Target, TIGR02301 family protein from Bosea: MRLAIVIAFALASPALAQTQTQQNVMTHIARVVALSNKCAALKPNNMILGILMRQHGINLERQPYSDFVVGKGGEYAREIAPLDTAAACAMGRKLYGKAGEKVPDLLRD
Starting binder, a 76-residue minibinder: MTEKERRKAIAKLAIRFASAFQNGDFEEEFEKFEEEGSDDEDLIALANRFHELADKGDREKIMKLKIEAFSFMLNQ

Predicted structure:
Amino acid sequence: MRLAIVIAFALASPALAQTQTQQNVMTHIARVVALSNKCAALKPNNMILGILMRQHGINLERQPYSDFVVGKGGEYAREIAPLDTAAACAMGRKLYGKAGEKVPDLLRD
Amino acid sequence: MTEKERRKAIAKLAIRFASAFQNGDFEEEFEKFEEEGSDDEDLIALANRFHELADKGDREKIMKLKIEAFSFMLNQ
């Protein structure tokens, strides 16, 4: 039991080594996509998002990145589900629009 | 203003100017910044640096600064 725990800890550390930066980037991607789904007027800035994913070694077609983004996306979609379209568009512009408070220019009209 | 707030303001302005340059709107966006009347010396210095880079047409440096600013904002 103790030997198996030690081996699992050592193996899990390399296999679970998503960086905090990668998690932050993927969280913003998930939020941007969720807001875009509720607000058709707002489109993700796919070129910048693609550059950032490449820079930080994120491949959304592979584990663990795909599971992380899907999980964060579902979580955020539930949080914004009560918003109507107008409120979702206003939130998307506020957080990620041209002068976005979280990250500017990740959502475009 | 905290150091974190100052760095965020700098990064936001860098993204603003870099995006304007890439869209062909840098001169218009620079004029808007001047009309806003900022007295923040760091923001004024950044605006002047972008004006110099835009005048030179240094697309590589402007893109590098844009990506650095995005990376900073994404780590907040």
């Amino acid at each position: 039991m103790r030997l198996a725990i030690v081996i699992a800890f050592a193996l899990a550390s390399p296999a679970l080594a998503q960086t905090q930066t990668q998690q932050n980037v993927m969280t913003h991607i998930a939020r941007v996509v969720a807001l875009s789904n509720k607000c058709a007027a707002l489109k993700p800035n796919n070129m910048i998002l693609g550059i950032l994913m490449r820079q930080h070694g994120i491949n959304l077609e592979r584990q663990p990145y795909s599971d992380f983004v899907v999980g964060k996306g579902g979580e955020y979609a539930r949080e914004i589900a009560p918003l109507d379209t107008a409120a979702a568009c206003a939130m998307g512009r506020k957080l990620y629009g041209k002068a976005g408070e979280k990250v500017p220019d990740l959502l475009r009209d | 203003m905290t150091e974190k707030e100052r760095r965020k303001a700098i990064a936001k302005l860098a993204i603003r100017f870099a995006s304007a340059f890439q869209n062909g709107d840098f001169e218009e966006e620079f004029e808007k910044f001047e009309e806003e009347g900022s007295d923040d010396e760091d923001l004024i210095a950044l605006a002047n640096r972008f004006h110099e880079l835009a005048d030179k047409g240094d697309r590589e440096k402007i893109m590098k600064l844009k990506i650095e600013a995005f990376s900073f904002m994404l780590n907040q």

The site on the target is a shallow mix of helix and loop. The helices offer T21, N24, V25, H28, M47, I48, L49, I51, L52, Q55 and H56. The loops offer K98, G100, E101, K102, V103, P104, D105, L106 and R108. It is a greasy patch with polar edges and charges of both signs.

Structures and binding outcomes here all come from computer prediction; nothing has been measured at the bench. In each round, one swap is made to the parent sequence, meaning the best design so far. The starting binder is the first parent, and the model cannot place it on the target with confidence, so its contacts are unknown.

## Round 1: position 22

The swap is Q to A at position 22, in the binder's helix 1. What Q22 touches is unknown, since the parent has no trusted pose. The predicted affinity of the Q22A variant, set against the parent sequence, comes out behind. A22 has no reliable contacts either. Alanine gives up a polar side chain, but nothing in the model shows whether that matters. Q22 stays.

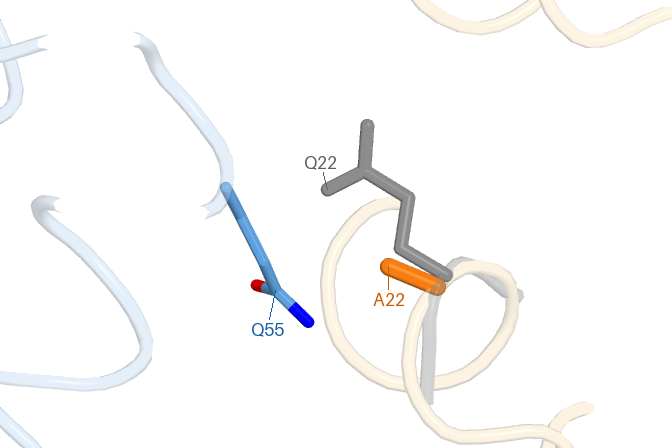
Q22A in close-up, with the old side chain gray, the new one orange and target residue Q55 blue; the old binder is laid onto the new pose. These views use one predicted model apiece and draw its polar contacts as dashes; the discussion ignores those that don't recur across predictions.

## Round 2: position 73

The swap is M to F at position 73, in helix 4. M73 has no contacts that can be read with confidence. As a variant of the parent sequence, M73F is predicted to be a weaker binder of the target. The pose remains uncertain, so contacts do not explain the loss. Both side chains are hydrophobic, though phenylalanine is aromatic and more rigid. M73 stays.

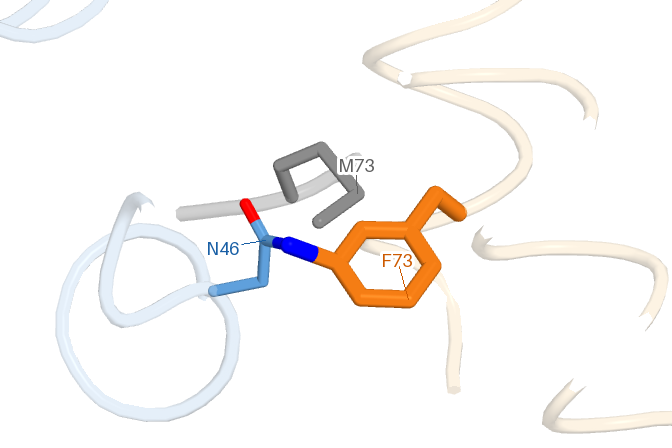
M73F in close-up, the old binder laid onto the new pose, with target residue N46 drawn.

## Round 3: position 76

The swap is Q to L at position 76, the last residue, in a loop after helix 4. Its partners on the target, if any, are not known. Predicted affinity of the binder for the target following Q76L, with the parent sequence as reference, decreases. L76 gets no dependable placement. One possible reason is that a polar chain end suits this spot better than a greasy one. Q76 stays.

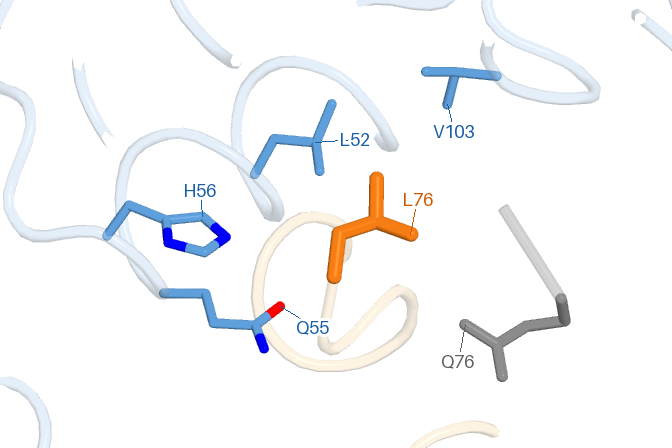
Q76L in close-up, the old binder laid onto the new pose, with target residues L52, Q55, H56 and V103 drawn.

## Round 4: position 29

The swap is E to K at position 29, in helix 2. It reverses the charge of a side chain whose contacts are still unresolved. Adding E29K to the binder should make binding weaker, by the model's estimate. No trusted contact appears for K29. The target's site carries K98, K102 and R108, so an added positive charge may be unwelcome. E29 stays.

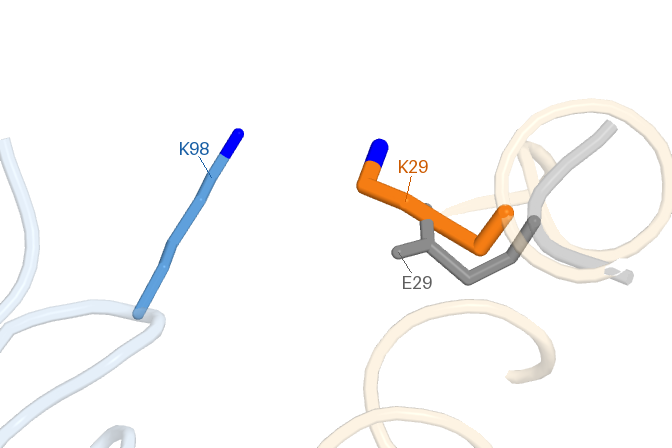
E29K in close-up, with target residue K98 drawn.

## Round 5: position 71

The swap is S to I at position 71, in helix 4. The model gives no firm contacts for S71. Per the model, binding after S71I, relative to the parent sequence, moves downward. I71 is no better placed. Isoleucine lacks serine's hydroxyl, so a lost chance to hydrogen bond is a plausible cause, though no contact confirms it. S71 stays.

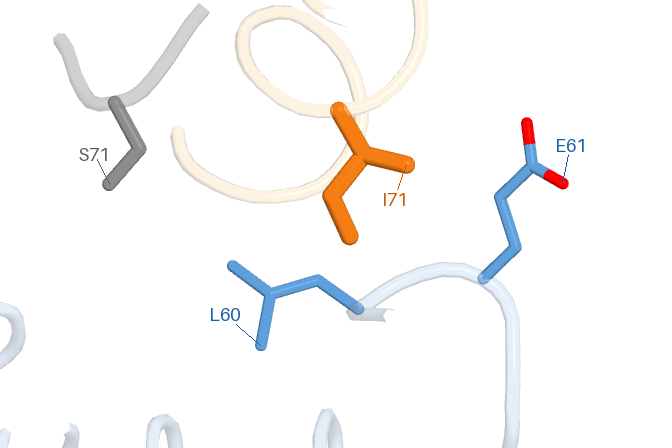
S71I in close-up, the old binder laid onto the new pose, with target residues L60 and E61 drawn.

## Round 6: position 74

The swap is L to T at position 74, in helix 4. As before, the parent's contacts here cannot be read. With the parent sequence as the baseline, L74T lowers predicted affinity for the target. T74 has no settled contacts. Threonine is smaller and more polar than leucine, and the likely cost is hydrophobic surface. L74 stays.

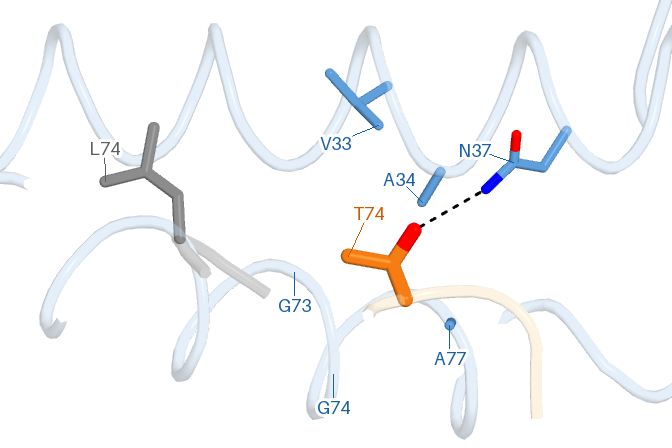
L74T in close-up, the old binder laid onto the new pose, with target residues V33, A34, N37, G73, G74 and A77 drawn.

## Round 7: position 15

The swap is I to L at position 15, in helix 1. I15 has no known partner on the target. The predicted affinity of the I15L variant, set against the parent sequence, comes out behind. The two side chains are equal in size and both hydrophobic, differing only in where they branch. Without a trusted pose, the model offers no explanation. I15 stays.

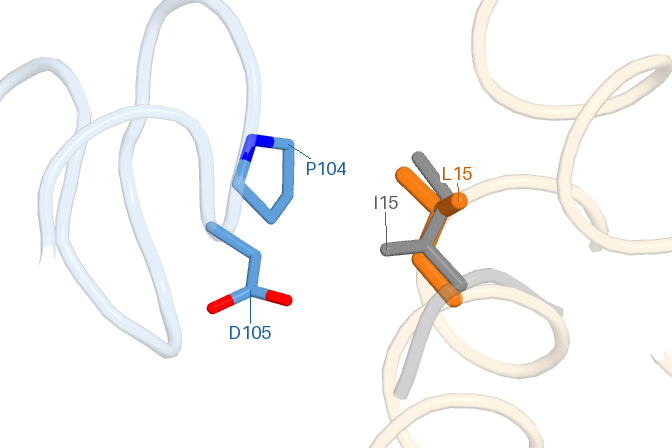
I15L in close-up, with target residues P104 and D105 drawn.

## Round 8: position 15

The swap is I to P at position 15, the same helix 1 residue, whose contacts are still unknown. As a variant of the parent sequence, I15P is predicted to be a weaker binder of the target. P15 has no reliable contacts. Proline tends to disrupt a helix, which probably hurts here, although I15L shows that even a gentle change at this position is predicted to cost something. I15 stays.

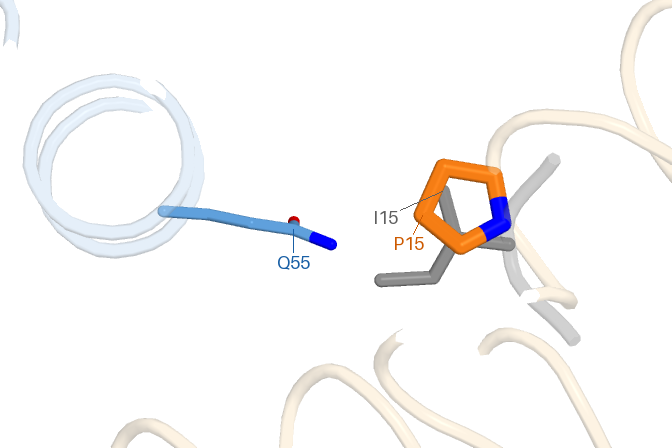
I15P in close-up, the old binder laid onto the new pose, with target residue Q55 drawn.

## Round 9: position 15

The swap is I to F at position 15, again starting from an isoleucine with no resolved contacts. Predicted affinity of the binder for the target following I15F, with the parent sequence as reference, decreases. F15 finds no trusted position. It is hydrophobic like isoleucine but larger and aromatic, so greasiness alone does not seem to satisfy this position. I15 stays.

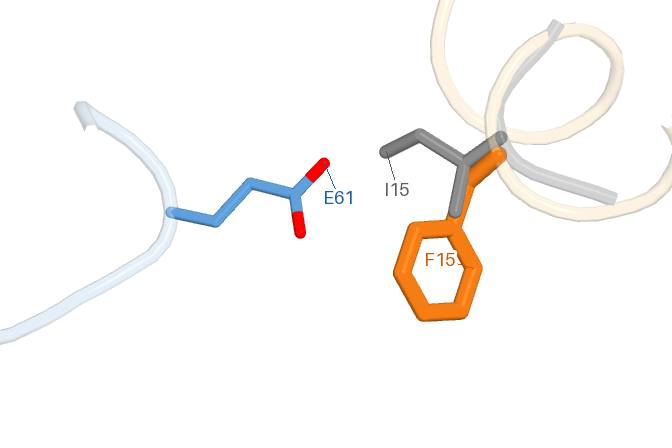
I15F in close-up, the old binder laid onto the new pose, with target residue E61 drawn.

## Round 10: position 76

The swap is Q to V at position 76, the binder's final residue, with nothing known of what Q76 touches. Adding Q76V to the binder should make binding weaker, the model predicts. V76 is also without dependable contacts. Like leucine in round 3, valine removes the polar amide, which fits the idea that a polar residue is preferred here. Q76 stays.

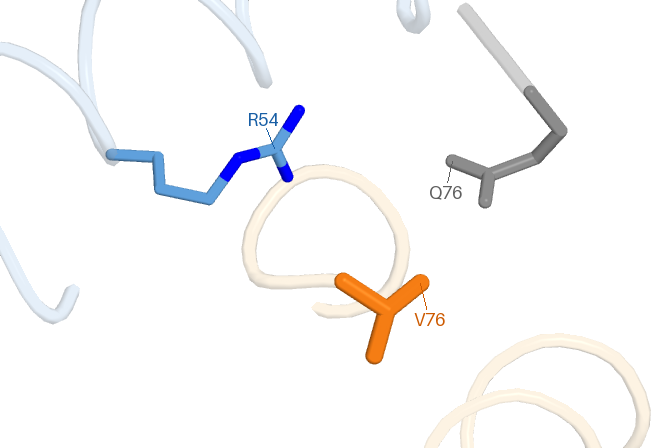
Q76V in close-up, the old binder laid onto the new pose, with target residue R54 drawn.

## Round 11: position 73

The swap is M to Q at position 73, in helix 4, where the parent's contacts are still unclear. Per the model, binding after M73Q, relative to the parent sequence, moves downward. Q73 has no trusted contacts. Glutamine is close to methionine in length but polar, so lost hydrophobic character may be the reason. M73 stays.

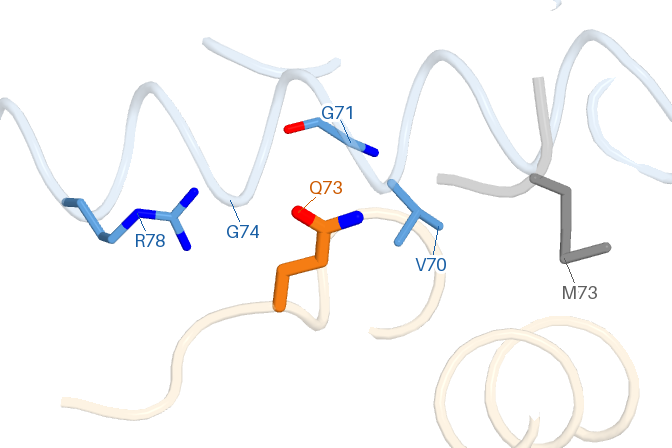
M73Q in close-up, the old binder laid onto the new pose, with target residues V70, G71, G74 and R78 drawn.

## Round 12: position 73

The swap is M to V at position 73, the same methionine with the same missing contact information. With the parent sequence as the baseline, M73V lowers predicted affinity for the target. V73 gains no reliable placement. Valine is hydrophobic but shorter, so length may matter here as well as greasiness. M73 stays.

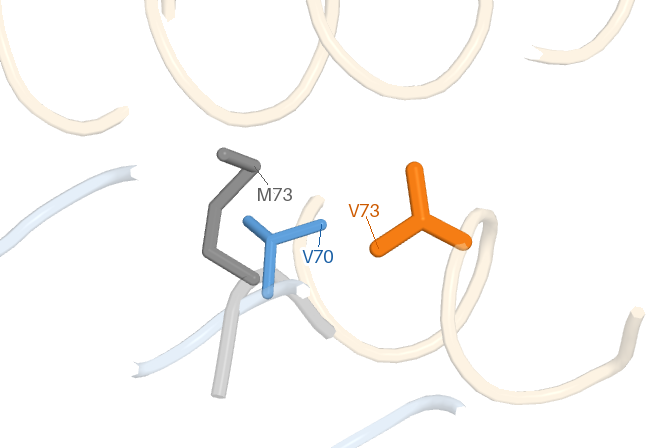
M73V in close-up, the old binder laid onto the new pose, with target residue V70 drawn.

## Round 13: position 67

The swap is I to M at position 67, in helix 4. I67 has no contacts the model can vouch for. The predicted affinity of the I67M variant, set against the parent sequence, comes out about even. M67 is likewise unresolved. Both side chains are hydrophobic and similar in size, which may be why little changes. With no gain to keep, I67 stays.

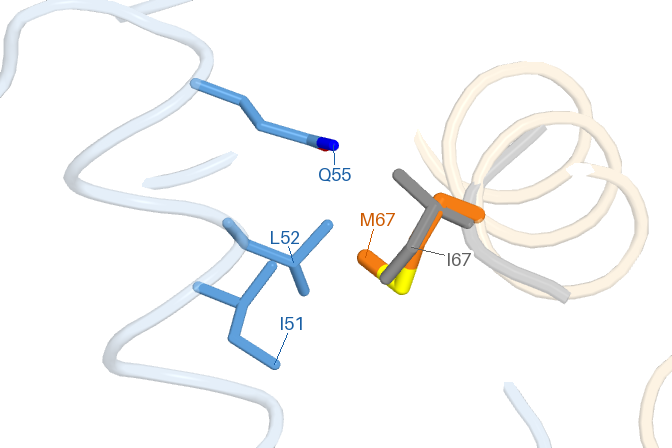
I67M in close-up, with target residues I51, L52 and Q55 drawn.

## Round 14: position 23

The swap is N to D at position 23, in helix 1. N23's contacts in the parent are unknown. As a variant of the parent sequence, N23D is predicted to be a stronger binder of the target. D23 now forms a salt bridge with the target's R108, in a pose the model trusts. The new negative charge facing a positive one is the likely reason. D23 is carried forward, and contacts in the parent can now be read.

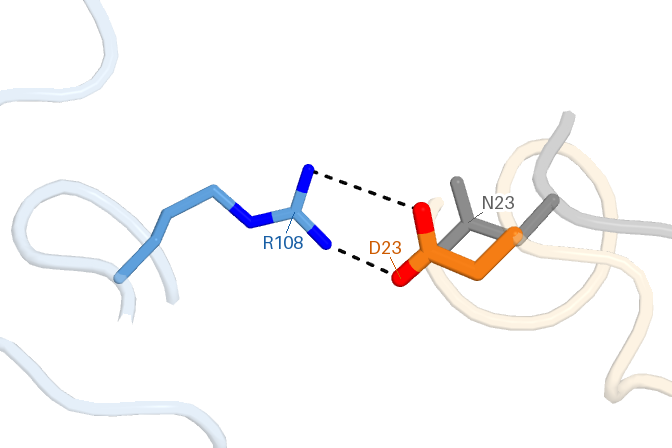
N23D in close-up, with target residue R108 drawn.

## Round 15: position 66

The swap is K to Y at position 66, in helix 4. K66 lies against the target's I48 and forms a salt bridge with D105. Predicted affinity of the binder for the target following K66Y, with the parent sequence as reference, decreases sharply. The trusted pose is gone, and Y66 has no dependable contacts. Tyrosine lacks the positive charge that pairs with D105, which probably contributes. K66 stays.

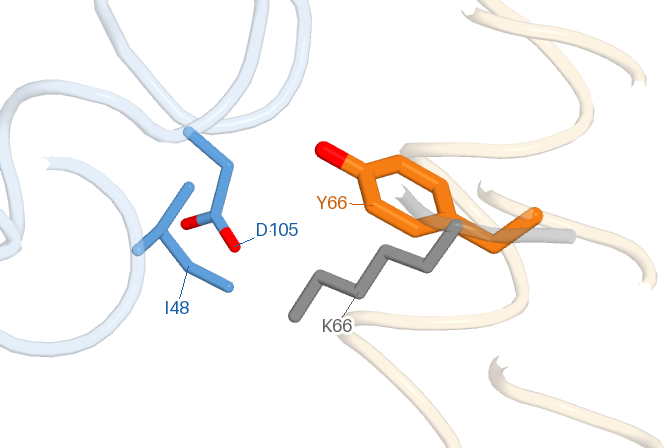
K66Y in close-up, the variant laid onto the earlier design's pose, with target residues I48 and D105 drawn.

## Round 16: position 73

The swap is M to F at position 73, now tried with D23 in place. M73 rests against the target's V103. Adding M73F to the binder should make binding much weaker, according to the model. F73 loses the confident pose. The stiffer aromatic ring may not fit where the flexible methionine does, in line with the round 2 result. M73 stays.

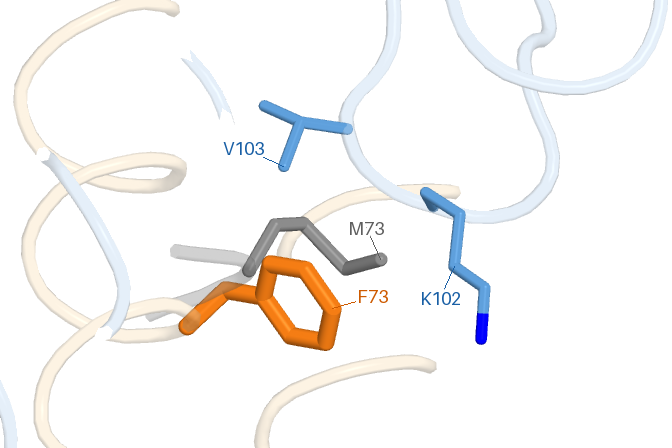
M73F in close-up, with target residues K102 and V103 drawn.

## Round 17: position 74

The swap is L to M at position 74, in helix 4. L74 sits among the target's V25, H28, L52 and V103. Per the model, binding after L74M, relative to the parent sequence, moves far upward. M74 keeps all four neighbors, adds L106, and its backbone hydrogen bonds to H28. Nearby, S71 trades a hydrogen bond with Q55 for one with H56, N75 gains one with N24, and K66 loses its salt bridge with D105. Methionine's longer hydrophobic chain likely helps it reach L106. M74 is carried forward.

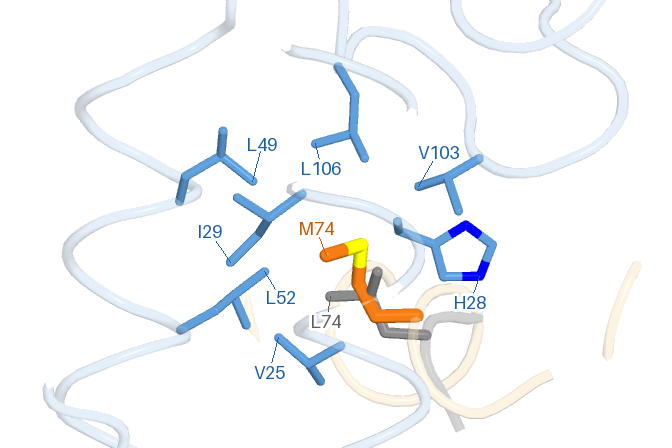
L74M in close-up, with target residues V25, H28, I29, L49, L52, V103 and L106 drawn.

## Round 18: position 71

The swap is S to T at position 71, in helix 4. S71 hydrogen bonds to the target's H56. With the parent sequence as the baseline, S71T raises predicted affinity for the target by a wide margin. T71 keeps the hydrogen bond and also lies against H56. Elsewhere, M63 meets I51 and I67 meets Q55, while F70 loses contact with D105 and K32 ends up near the like-charged K98. Threonine's extra methyl, added without giving up the hydroxyl, is the probable gain. T71 is carried forward.

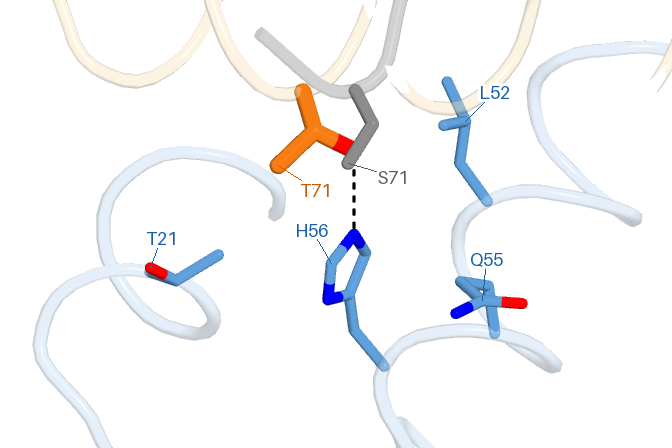
S71T in close-up, with target residues T21, L52, Q55 and H56 drawn.

## The best design

The best design carries N23D, L74M and S71T, and is predicted to bind far better than the starting binder.

Final binder: MTEKERRKAIAKLAIRFASAFQDGDFEEEFEKFEEEGSDDEDLIALANRFHELADKGDREKIMKLKIEAFTFMMNQ

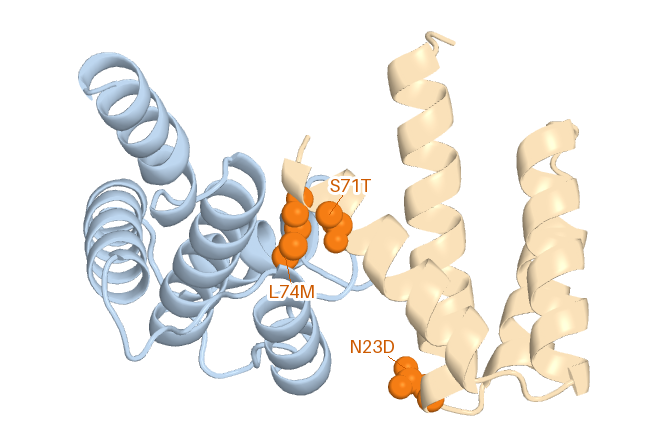
The whole final complex, target pale blue and binder pale orange, with the side chains that differ from the start as orange spheres.

## What this target wants

The predictions favor a binder whose helix 4 carries most of the interface. Position 74 wants a long, flexible hydrophobic side chain among V25, H28, L52, V103 and L106: methionine beats leucine, and threonine falls short. Position 73 favors methionine, against V103 and P104; phenylalanine, valine and glutamine all lose. F70 fills the greasy center, touching I48, L52, V103 and L106. Position 71 wants a hydroxyl for H56, preferably with threonine's extra methyl, and isoleucine does poorly. N75 adds hydrogen bonds to T21 and N24.

Charge matters around the edge. An acid at position 23 pairs with R108, and E29 pairs with K98, which fits the loss on changing it to lysine. K32, close to K98, is a remaining blemish. K66 is best left alone, but its salt bridge with D105 cannot be essential, since the final design does without it and keeps only the contact with I48.

In helix 1, I15 meets P104, and leucine, phenylalanine and proline are all predicted to be worse there. Position 67 seems tolerant, as methionine matches isoleucine. The chain end favors glutamine over leucine or valine, for reasons the contacts do not show. Most early rounds were judged without a trusted pose, so their lessons are the least certain.